The target was molybdopterin converting factor subunit 1, a small bacterial sulfur carrier in molybdenum cofactor synthesis. The site, bound in the model by an antibody Fv, centered on a helix and the turn leading into the next one. All structures and binding effects described here were computed, and nothing was measured in an experiment.

Target sequence: MIRIIFFAQLRESLGVGEIQWPLNQIETLESVISELQSQSEIWRRALSNQNLLMSINKEFAKPDSKVKPGDEVAFFPPVTGG

Starting Fv: VH: EVQLQQSGPELVQPGASVKISCKTSGYDFTRLRMHWVKQSHGKSLEWIGGIRVRTDETSYKQSFKDKATLTVDKSSSTAYMELNSLTSEDSAVYYCATIGLAYWGQGTLVTVSA VL: DILLTQSPAILSVSPGERVSFSCRASQSVGVYLHWFQQRINGSPRLLIEYVKLPLSGIPSRFSGSGSGTDFTLTINSVESEDIADYYCQQSYDTPSTFGSGTKLEIK

Predicted complex (target, then binder):
């Protein structure tokens, strides 16, 4: 299991701030994103922004970053301004 | 625009097999899961199973594990469901659906003759 | 498997009336409850995801509400094009399941 957190307008768009997600082996963050997108059209649209920001265990991450059981993943909408 | 185009209706004899195709366009086929759903005449919808296109990983409702086989052809962006050992109880409309169940094919009528 | 019970089986209303469709789950499904419309000879059409979130292009007269085990689809003012069967579906647990449906008829 991993904990996935959604901030700001992502949380509002999805109607949920946090979920527990099954993960039994190491996967890429992109693989996790594609499975989240597979849930529904709302999930697909919310997570398809090419400027989506993401973290693993509070450190900046990229789609090819590895996620393992027990990790905490967070998604943020793109930051406007500095 | 997401589109799912299913193969045409099938009239088959008991004991035969049928393979239904679901050709997709308008989205990244290999990124998402495909689902299959059965609807018998005058009855509700019943989820059969799903396939994770990227890995070929399948899951099935228990009652369909020995009935249905889900496969994909990534090069043609086409998903398939094969139904074996057909009986009159298998006569139904079968749908493919994706992005959760947001987009559906037009359905494929399977009629198993006596 | 999670059982979804829809009631009543048939709703018969006049144009312009407000109608509500009930769906009750055998256990909590959280927010993982969705509503479909199926017109005669048509494929299912997803109306509302996650209890209350309508898909793009769904008329505003459709709304969803509920929580836990009790969920409602409402059509504020029924139109003749709304004649269809309506199904709830849960995606909380595998296998995903559908309710038995409610048929909407216009008097």
């Amino acid at each position: 299991m991993i904990r996935i957190i959604f901030f700001a307008q992502l949380r509002e768009s999805l109607g949920v701030g946090e979920i527990q997600w099954p993960l039994n082996q190491i996967e890429t963050l992109e693989s996790v994103i594609s499975e989240l997108q597979s849930q529904s059209e709302i999930w697909r649209r919310a997570l398809s922004n090419q400027n989506l920001l993401m973290s693993i265990n509070k450190e900046f991450a990229k789609p090819d970053s590895k996620v393992k059981p027990g990790d905490e993943v967070a998604f943020f909408p793109p930051v406007t301004g500095g | 625009e997401v589109q799912l185009q299913q193969s045409g209706p099938e009239l088959v004899q008991p004991g035969a097999s049928v393979k239904i195709s679901c050709k997709t366009s308008g989205y990244d086929f290999t990124r998402l899961r495909m689902h299959w759903v059965k609807q018998s005449h005058g009855k509700s919808l019943e989820w059969i199973g799903g396939i994770r296109v990227r890995t070929d990983e399948t899951s099935y409702k228990q009652s369909f594990k020995d009935k249905a086989t889900l496969t994909v052809d990534k090069s043609s962006s086409t998903a398939y469901m094969e139904l074996n050992s057909l009986t009159s109880e298998d006569s139904a409309v079968y749908y493919c659906a994706t992005i959760g169940l947001a987009y559906w094919g037009q359905g494929t009528l399977v009629t198993v003759s006596a | 498997d999670i059982l979804l019970t829809q009631s009543p089986a048939i709703l018969s209303v006049s144009p312009g009336e407000r109608v509500s469709f009930s769906c009750r789950a055998s256990q909590s499904v959280g927010v993982y409850l969705h509503w479909f419309q199926q017109r005669i000879n048509g494929s299912p059409r997803l109306l509302i995801e996650y209890v209350k979130l309508p898909l793009s292009g769904i008329p505003s007269r459709f709304s969803g509400s509920g929580s836990g085990t009790d969920f409602t689809l409402t059509i504020n003012s029924v139109e003749s094009e709304d004649i269809a069967d309506y199904y709830c579906q849960q995606s909380y647990d595998t296998p995903s399941t559908f309710g038995s449906g409610t048929k909407l008829e216009i008097k």

Residues were numbered sequentially along each chain, without an antibody numbering scheme. Antibody residues are marked VH or VL, and unmarked residues belong to the target. At the start, VH arginines paired with Glu27, Glu30 and Glu35, CDR-H3 lay against Ser38, Ser40, Glu41 and Arg44, and VL covered Ser40 through Trp43. Each mutant was compared with the parent sequence, meaning the best design up to that point.

## Mutant 1: VL G30E and P54L

Neither VL Gly30 in CDR-L1 nor VL Pro54 in CDR-L2 had a stable contact with the target. Replacing both strengthened the modelled interaction, and the pair entered the parent sequence. VL Glu30 remained out of contact and VL Leu54 only grazed Ile42, so the contacts offered little explanation.

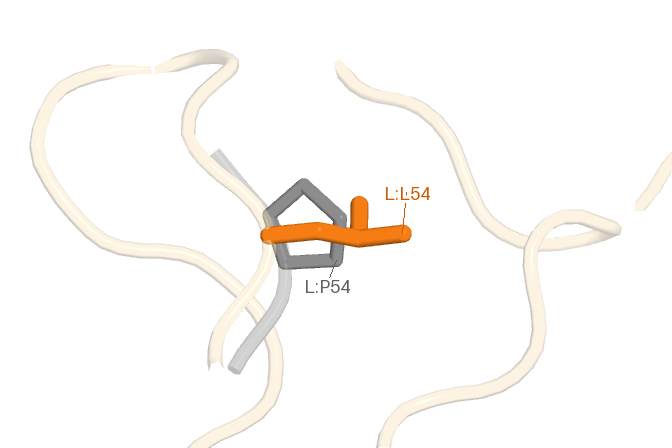
VL P54L, with no target residue near enough to draw; close-ups show old side chains in gray, new ones in orange and target residues in blue. Each close-up shows one of several predicted models, with close polar atoms joined by dashes; the text goes by what most predictions agree on, which may be fewer bonds.

## Mutant 2: VH I99W

VH Ile99 in CDR-H3 rested against Glu41 and Arg44. With tryptophan there, predicted binding was much weaker, and the substitution was dropped. The complex could not be modelled reliably, perhaps because the broad indole ring did not fit where the compact isoleucine had.

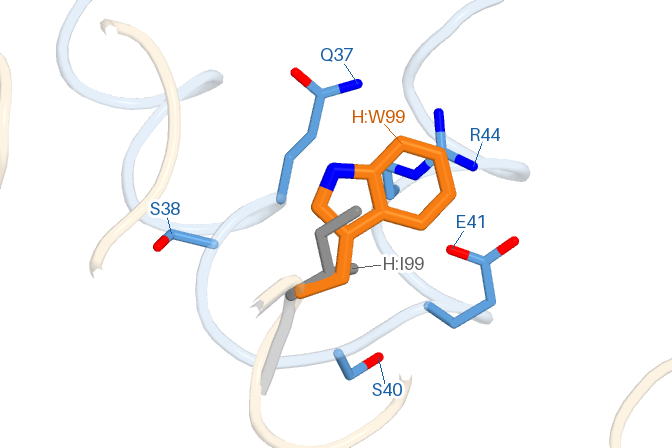
VH I99W, overlaid on the parent's pose, near Ser38, Glu41 and Arg44.

## Mutant 3: VH R54F and VL E49V

VH Arg54 in CDR-H2 hydrogen-bonded to Ser31. The framework residue VL Glu49 lay against Ser40 and Ile42, hydrogen-bonding to Ser40 and to the backbone of Glu41 and Ile42. Predicted binding was essentially unchanged, and the parent sequence stayed.

VH Phe54 spread over Glu30, Ser31 and Ser34, while VL Val49 just reached Ile42. The new aromatic packing may have offset the lost hydrogen bonds.

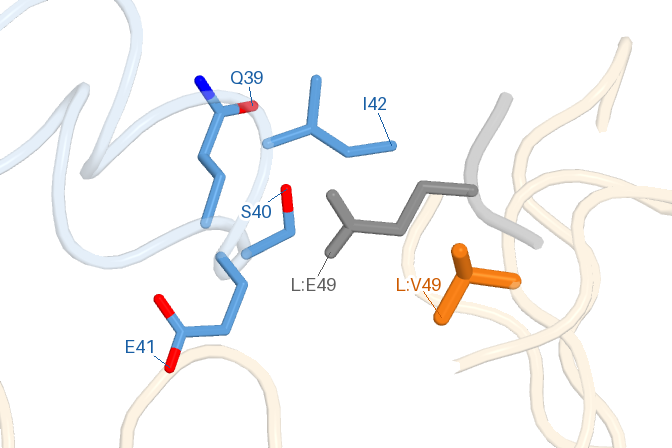
VL E49V beside Gln39, Ser40, Glu41 and Ile42.

## Mutant 4: VL L53R

VL Leu53 in CDR-L2 made a hydrophobic contact with Ile42. Arginine left the modelled interaction about as strong as before and was not adopted. It still leaned on Ile42 and added a hydrogen bond to the Ser13 backbone, but VL Glu49 lost its bond to Ser40, possibly cancelling the benefit.

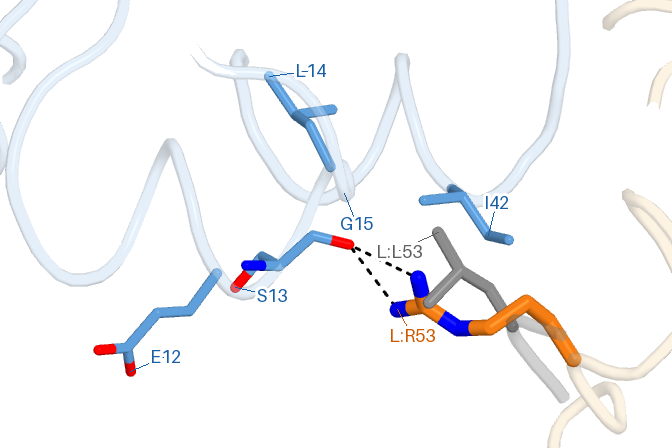
VL L53R among Glu12, Ser13, Leu14, Gly15 and Ile42.

## Mutant 5: VH L32Y and I99L

VH Leu32 in CDR-H1 sat against Gln37 and Ser38, and VH Ile99 against Glu41 and Arg44. The modelled interaction became far weaker, so both substitutions were discarded. No dependable binding mode emerged, and this mutant alone could not show which change was responsible.

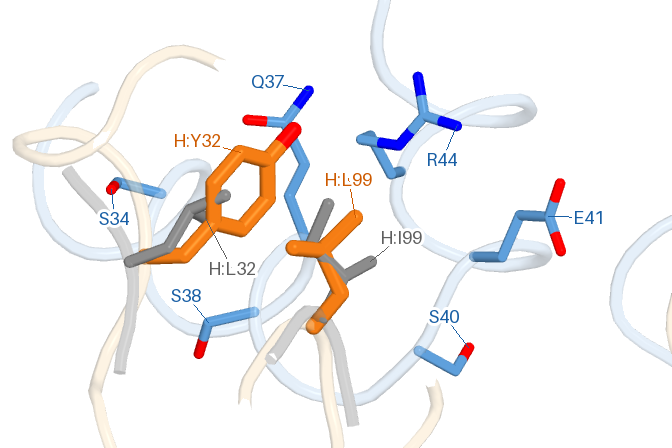
VH L32Y and I99L near Gln37, Ser38, Glu41 and Arg44.

## Mutant 6: VH L32Y and VL E49S

Here the replacement of VH Leu32, which touched Gln37 and Ser38, accompanied that of VL Glu49, which hydrogen-bonded to the Ser40–Ile42 turn. Predicted binding was much weaker, and neither was kept. The placement of the Fv became uncertain. Serine was probably too short to reproduce the glutamate's bonds, though its effect could not be separated from the tyrosine's.

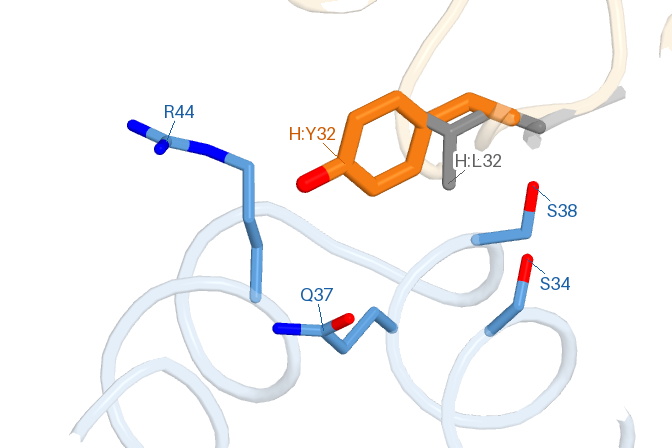
VH L32Y beside Ser34, Gln37, Ser38 and Arg44.

## Mutant 7: VH I99H and VL E49T

Both original residues touched Glu41, VH Ile99 by packing and VL Glu49 through a backbone hydrogen bond. The pair sharply weakened the modelled interaction and was rejected. There was no trustworthy structure to inspect, but a polar ring and a short, uncharged side chain may have disturbed the hold on the turn from both chains.

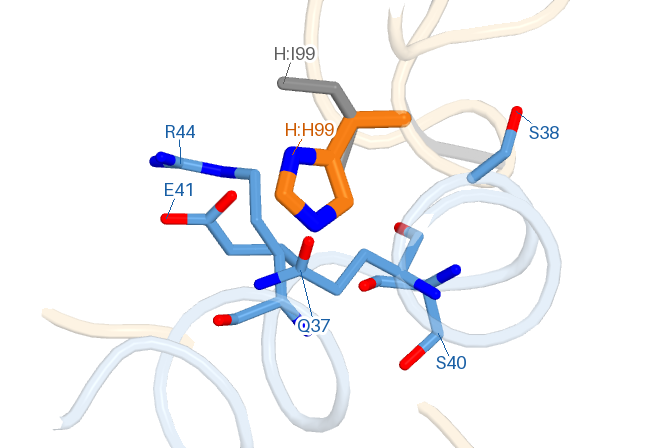
VH I99H, superimposed on the parent's pose, near Ser40, Glu41 and Arg44.

## Mutant 8: VH G100D and VL Y50T

VH Gly100 in CDR-H3 formed a main-chain hydrogen bond with Ser38, and VL Tyr50 in CDR-L2 lay on Ser40 and Trp43. Predicted binding was far weaker, leaving the parent sequence in place. The model gave no clear docking arrangement. Aspartate may have crowded the close backbone approach that glycine allowed, or threonine may have been too small to cover Trp43.

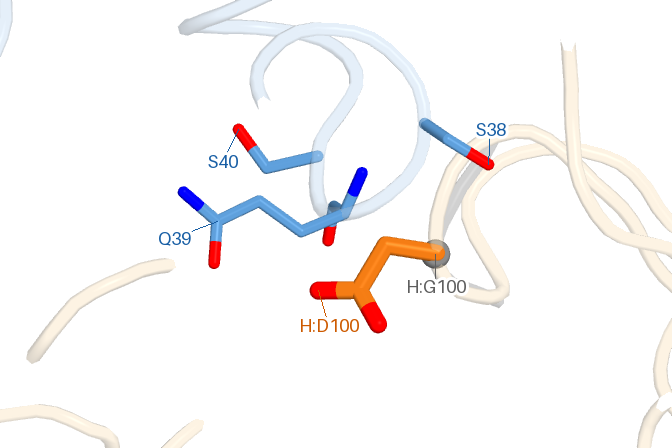
VH G100D, placed on the parent's pose, next to Ser38, Gln39 and Ser40.

## Mutant 9: VH I99L

VH Ile99, the residue against Glu41 and Arg44, was exchanged for its isomer with no other change. The modelled interaction weakened greatly, and isoleucine stayed. The complex could not be placed with confidence. Since leucine matches isoleucine in size and hydrophobicity, this position probably depended on the β-branched shape, which tryptophan and histidine also lack.

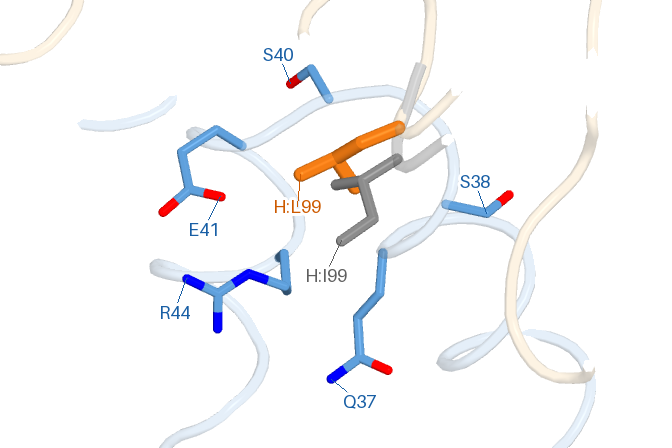
VH I99L with Gln37, Ser38, Ser40, Glu41 and Arg44.

## Mutant 10: VL Y32R and E49D

VL Tyr32 in CDR-L1 had no persistent target contact, whereas VL Glu49 bonded to the Ser40–Ile42 turn. Predicted binding hardly moved, and the pair was not carried forward.

The shorter VL Asp49 lost those bonds and only brushed Ser40 and Ile42. VL Arg32 hydrogen-bonded to Gln39, and VH Arg33 gained packing on Glu35, which may have compensated.

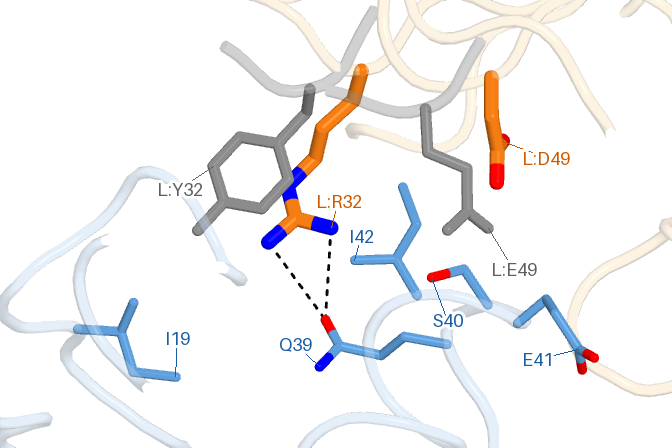
VL Y32R and E49D near Ile19, Gln39, Ser40, Glu41 and Ile42.

## Mutant 11: VH L32Y

VH Leu32, in contact with Gln37 and Ser38, was now replaced alone. Predicted binding was weaker, and the tyrosine was dropped.

The ring kept those contacts and reached Arg44, and VH Arg54 gained a hydrogen bond to Ser34. However, VH Arg33 lost its packing on Ser38 and VH Arg52 its bond to Ser31, so the extra bulk may have shifted the neighboring loops. The decline was smaller than in mutant 6, suggesting that VL E49S had added to the loss there.

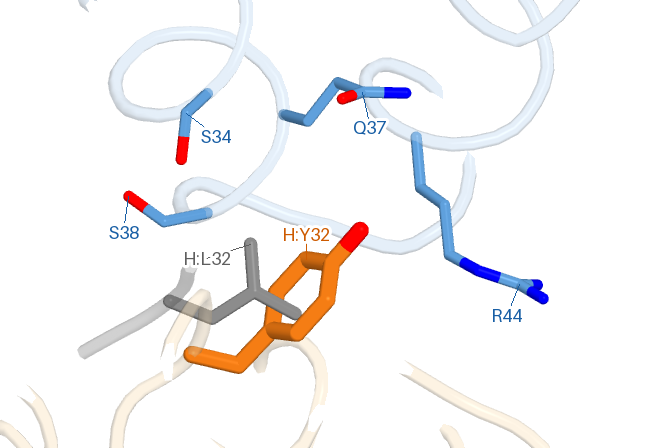
VH L32Y facing Ser34, Gln37, Ser38 and Arg44.

## Mutant 12: VH L32N and VL Y32F

VH Leu32 lay against Gln37 and Ser38, while VL Tyr32 made no lasting contact. The modelled interaction got stronger, and both substitutions joined the parent sequence.

VH Asn32 only skimmed Ser38, and VL Phe32 lightly touched Ile19 and Trp43. VH Arg33 lost its contacts with Ser38, and VH Arg52 its bond to Ser31, so these losses could not by themselves explain mutant 11. A small amide may have suited the polar helix face, or a ring without its hydroxyl the hydrophobic patch, but the contacts did not settle this.

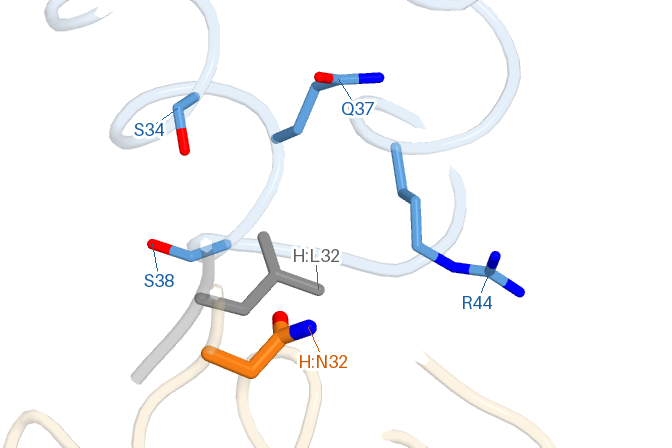
VH L32N alongside Ser34, Gln37, Ser38 and Arg44.

## Mutant 13: VH R31F and VL E49F

VH Arg31 in CDR-H1 rested on Ser34, and VL Glu49 hydrogen-bonded to the Ser40–Ile42 turn. With phenylalanine at both positions, predicted binding was far weaker, and the mutant was set aside. No reliable complex resulted. A bulky ring unable to accept the turn's hydrogen bonds was a plausible cause, although the VH change could also have contributed.

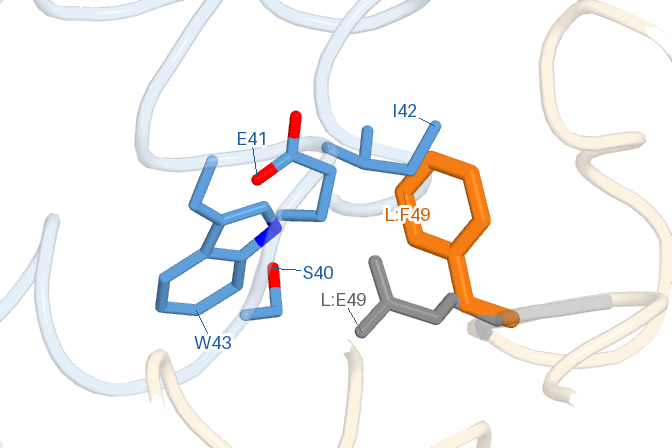
VL E49F, overlaid on the parent's pose, by Ser40, Glu41, Ile42 and Trp43.

## Mutant 14: VL Y50M

VL Tyr50 covered Ser40 and Trp43. Methionine made the modelled interaction stronger and became part of the parent sequence.

It kept the contact with Trp43 but left Ser40, as did VH Ile99, while VL Glu49 gained packing against Glu41. The flexible side chain probably fitted the indole more comfortably than tyrosine, while retaining a reach that threonine lacked.

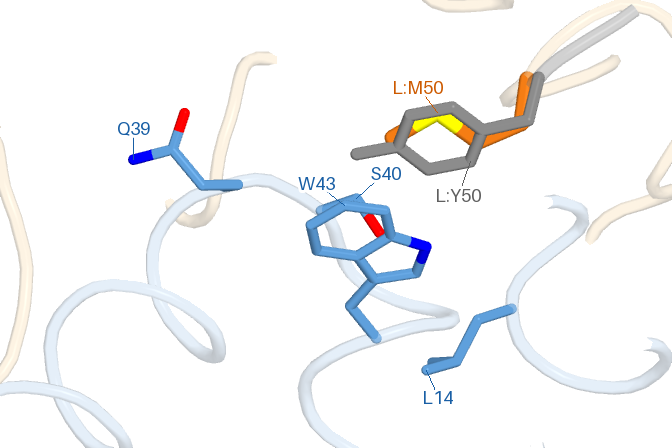
VL Y50M with Leu14, Gln39, Ser40 and Trp43.

## Mutant 15: VL E49Y and L53M

VL Glu49 both packed against and hydrogen-bonded to the Ser40–Ile42 turn, and VL Leu53 now touched Leu14 as well as Ile42. Predicted binding weakened sharply, so neither substitution was retained. The binding mode was unresolved. As in mutant 13, an aromatic ring at VL position 49 may have crowded the turn, but the methionine was not tested alone.

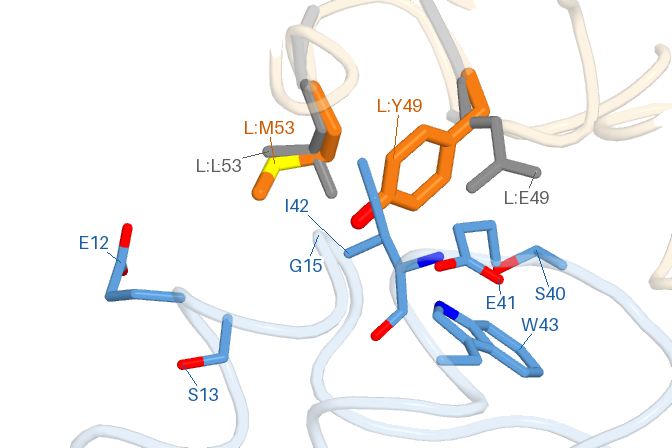
VL E49Y and L53M, superimposed on the parent's pose, near Ser13, Gly15 and Ser40 through Trp43.

## Mutant 16: VH R52T and Y103P

VH Arg52 in CDR-H2 formed a salt bridge with Glu35, and VH Tyr103 in CDR-H3 lay against Glu41 and hydrogen-bonded to it. The modelled interaction was much weaker, and the parent sequence stood.

Neither new residue held a contact, and the Fv shifted. VH Arg31 left Glu30 and Ser34, while VL Glu30 reached Ile19 and Gln20 and VL Phe32 met Gln39. These gains apparently could not make up for releasing the target's glutamates.

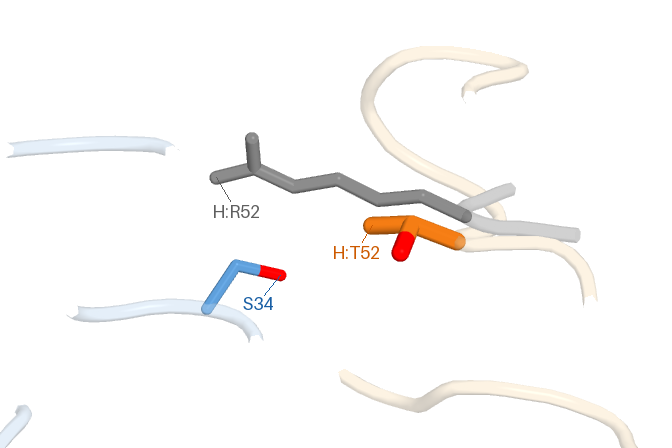
VH R52T near Ser34, with the parent Fv laid onto the mutant's pose.

## Mutant 17: VH E57D

VH Glu57 in CDR-H2 had no regular contact with the target. Shortening it made no appreciable difference to predicted binding, and glutamate was retained. The aspartate also stayed clear of the target, which probably explained the neutral result, although VH Arg31 lost a backbone hydrogen bond with Ser34.

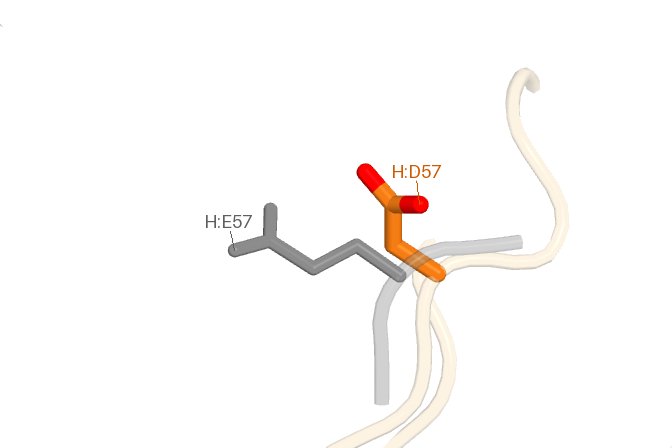
VH E57D, with no target residue close enough to be shown.

## Mutant 18: VL S91N and D93N

VL Ser91 and VL Asp93, both in CDR-L3, lacked stable target contacts. Predicted binding was stronger with asparagine at both positions, and the pair was kept.

VL Asn91 hydrogen-bonded to the side chain and backbone of Gln39, while VL Asn93 stayed out of contact. VL Glu30 engaged Gln20 and VL Phe32 met Gln39, as VH Arg31 released Glu30 and Ser34. The amide pairing with Gln39 was a likely contributor, though removing a negative charge near an acidic target might also have helped.

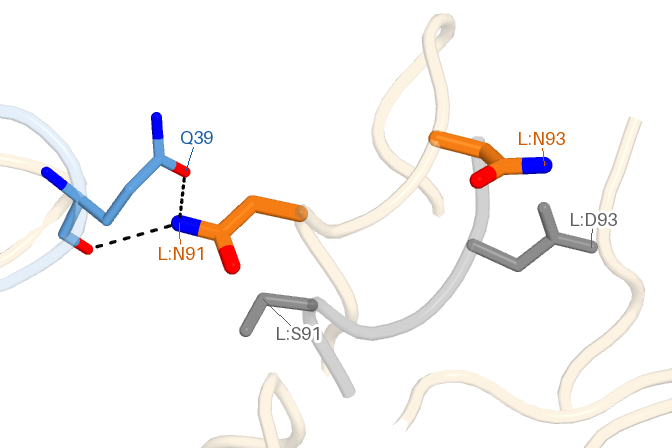
VL S91N and D93N, with Gln39.

## The resulting design

The best design was mutant 18, which carried VH L32N and VL G30E, Y32F, Y50M, P54L, S91N and D93N. Its predicted binding was far stronger than that of the starting Fv, and its interface was modelled with confidence.

Final Fv: VH: EVQLQQSGPELVQPGASVKISCKTSGYDFTRNRMHWVKQSHGKSLEWIGGIRVRTDETSYKQSFKDKATLTVDKSSSTAYMELNSLTSEDSAVYYCATIGLAYWGQGTLVTVSA VL: DILLTQSPAILSVSPGERVSFSCRASQSVEVFLHWFQQRINGSPRLLIEMVKLLLSGIPSRFSGSGSGTDFTLTINSVESEDIADYYCQQNYNTPSTFGSGTKLEIK

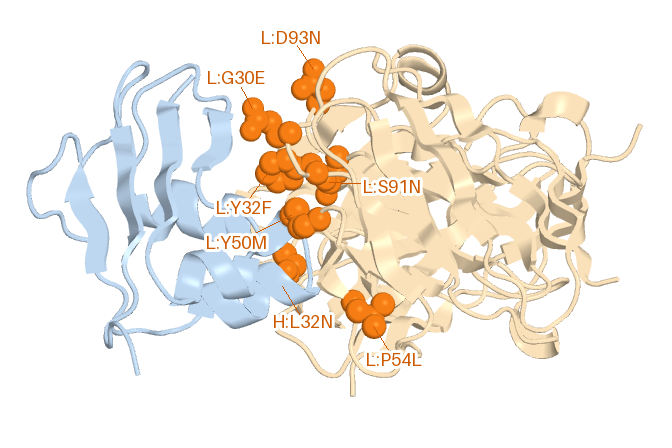
The whole final complex, with the target in pale blue, the Fv in pale orange and the side chains that differ from the start as orange spheres.

## What the predictions favored

On VH, the predictions favored β-branched Ile99 against Glu41 and Arg44. Every improved design also kept VH Arg33 and VH Arg52, which ended in salt bridges with Glu35, VH Gly100 against the Ser38 backbone, and VH Tyr103 bonded to Glu41, although none of these was tested alone.

On VL, they favored hydrophobic coverage of Trp43 by VL Met50 and VL Phe32, with the latter also reaching Ile19 and Trp21, and of Ile42 by VL Leu53 and VL Leu55. The accompanying polar contacts came from VL Glu49 at the Ser40–Ile42 turn, VL Asn91 at Gln39, and VL Glu30 and VL Tyr92 at the Gln20 backbone. Only Y50M was shown to help in isolation.

The clearest changes to avoid were replacing VH Ile99, even with leucine, and enlarging VH position 32 to tyrosine. Mutants with an aromatic residue, serine or threonine at VL position 49 also had much weaker predicted binding, always alongside another substitution, whereas valine and aspartate were tolerated when their partner substitutions added contacts.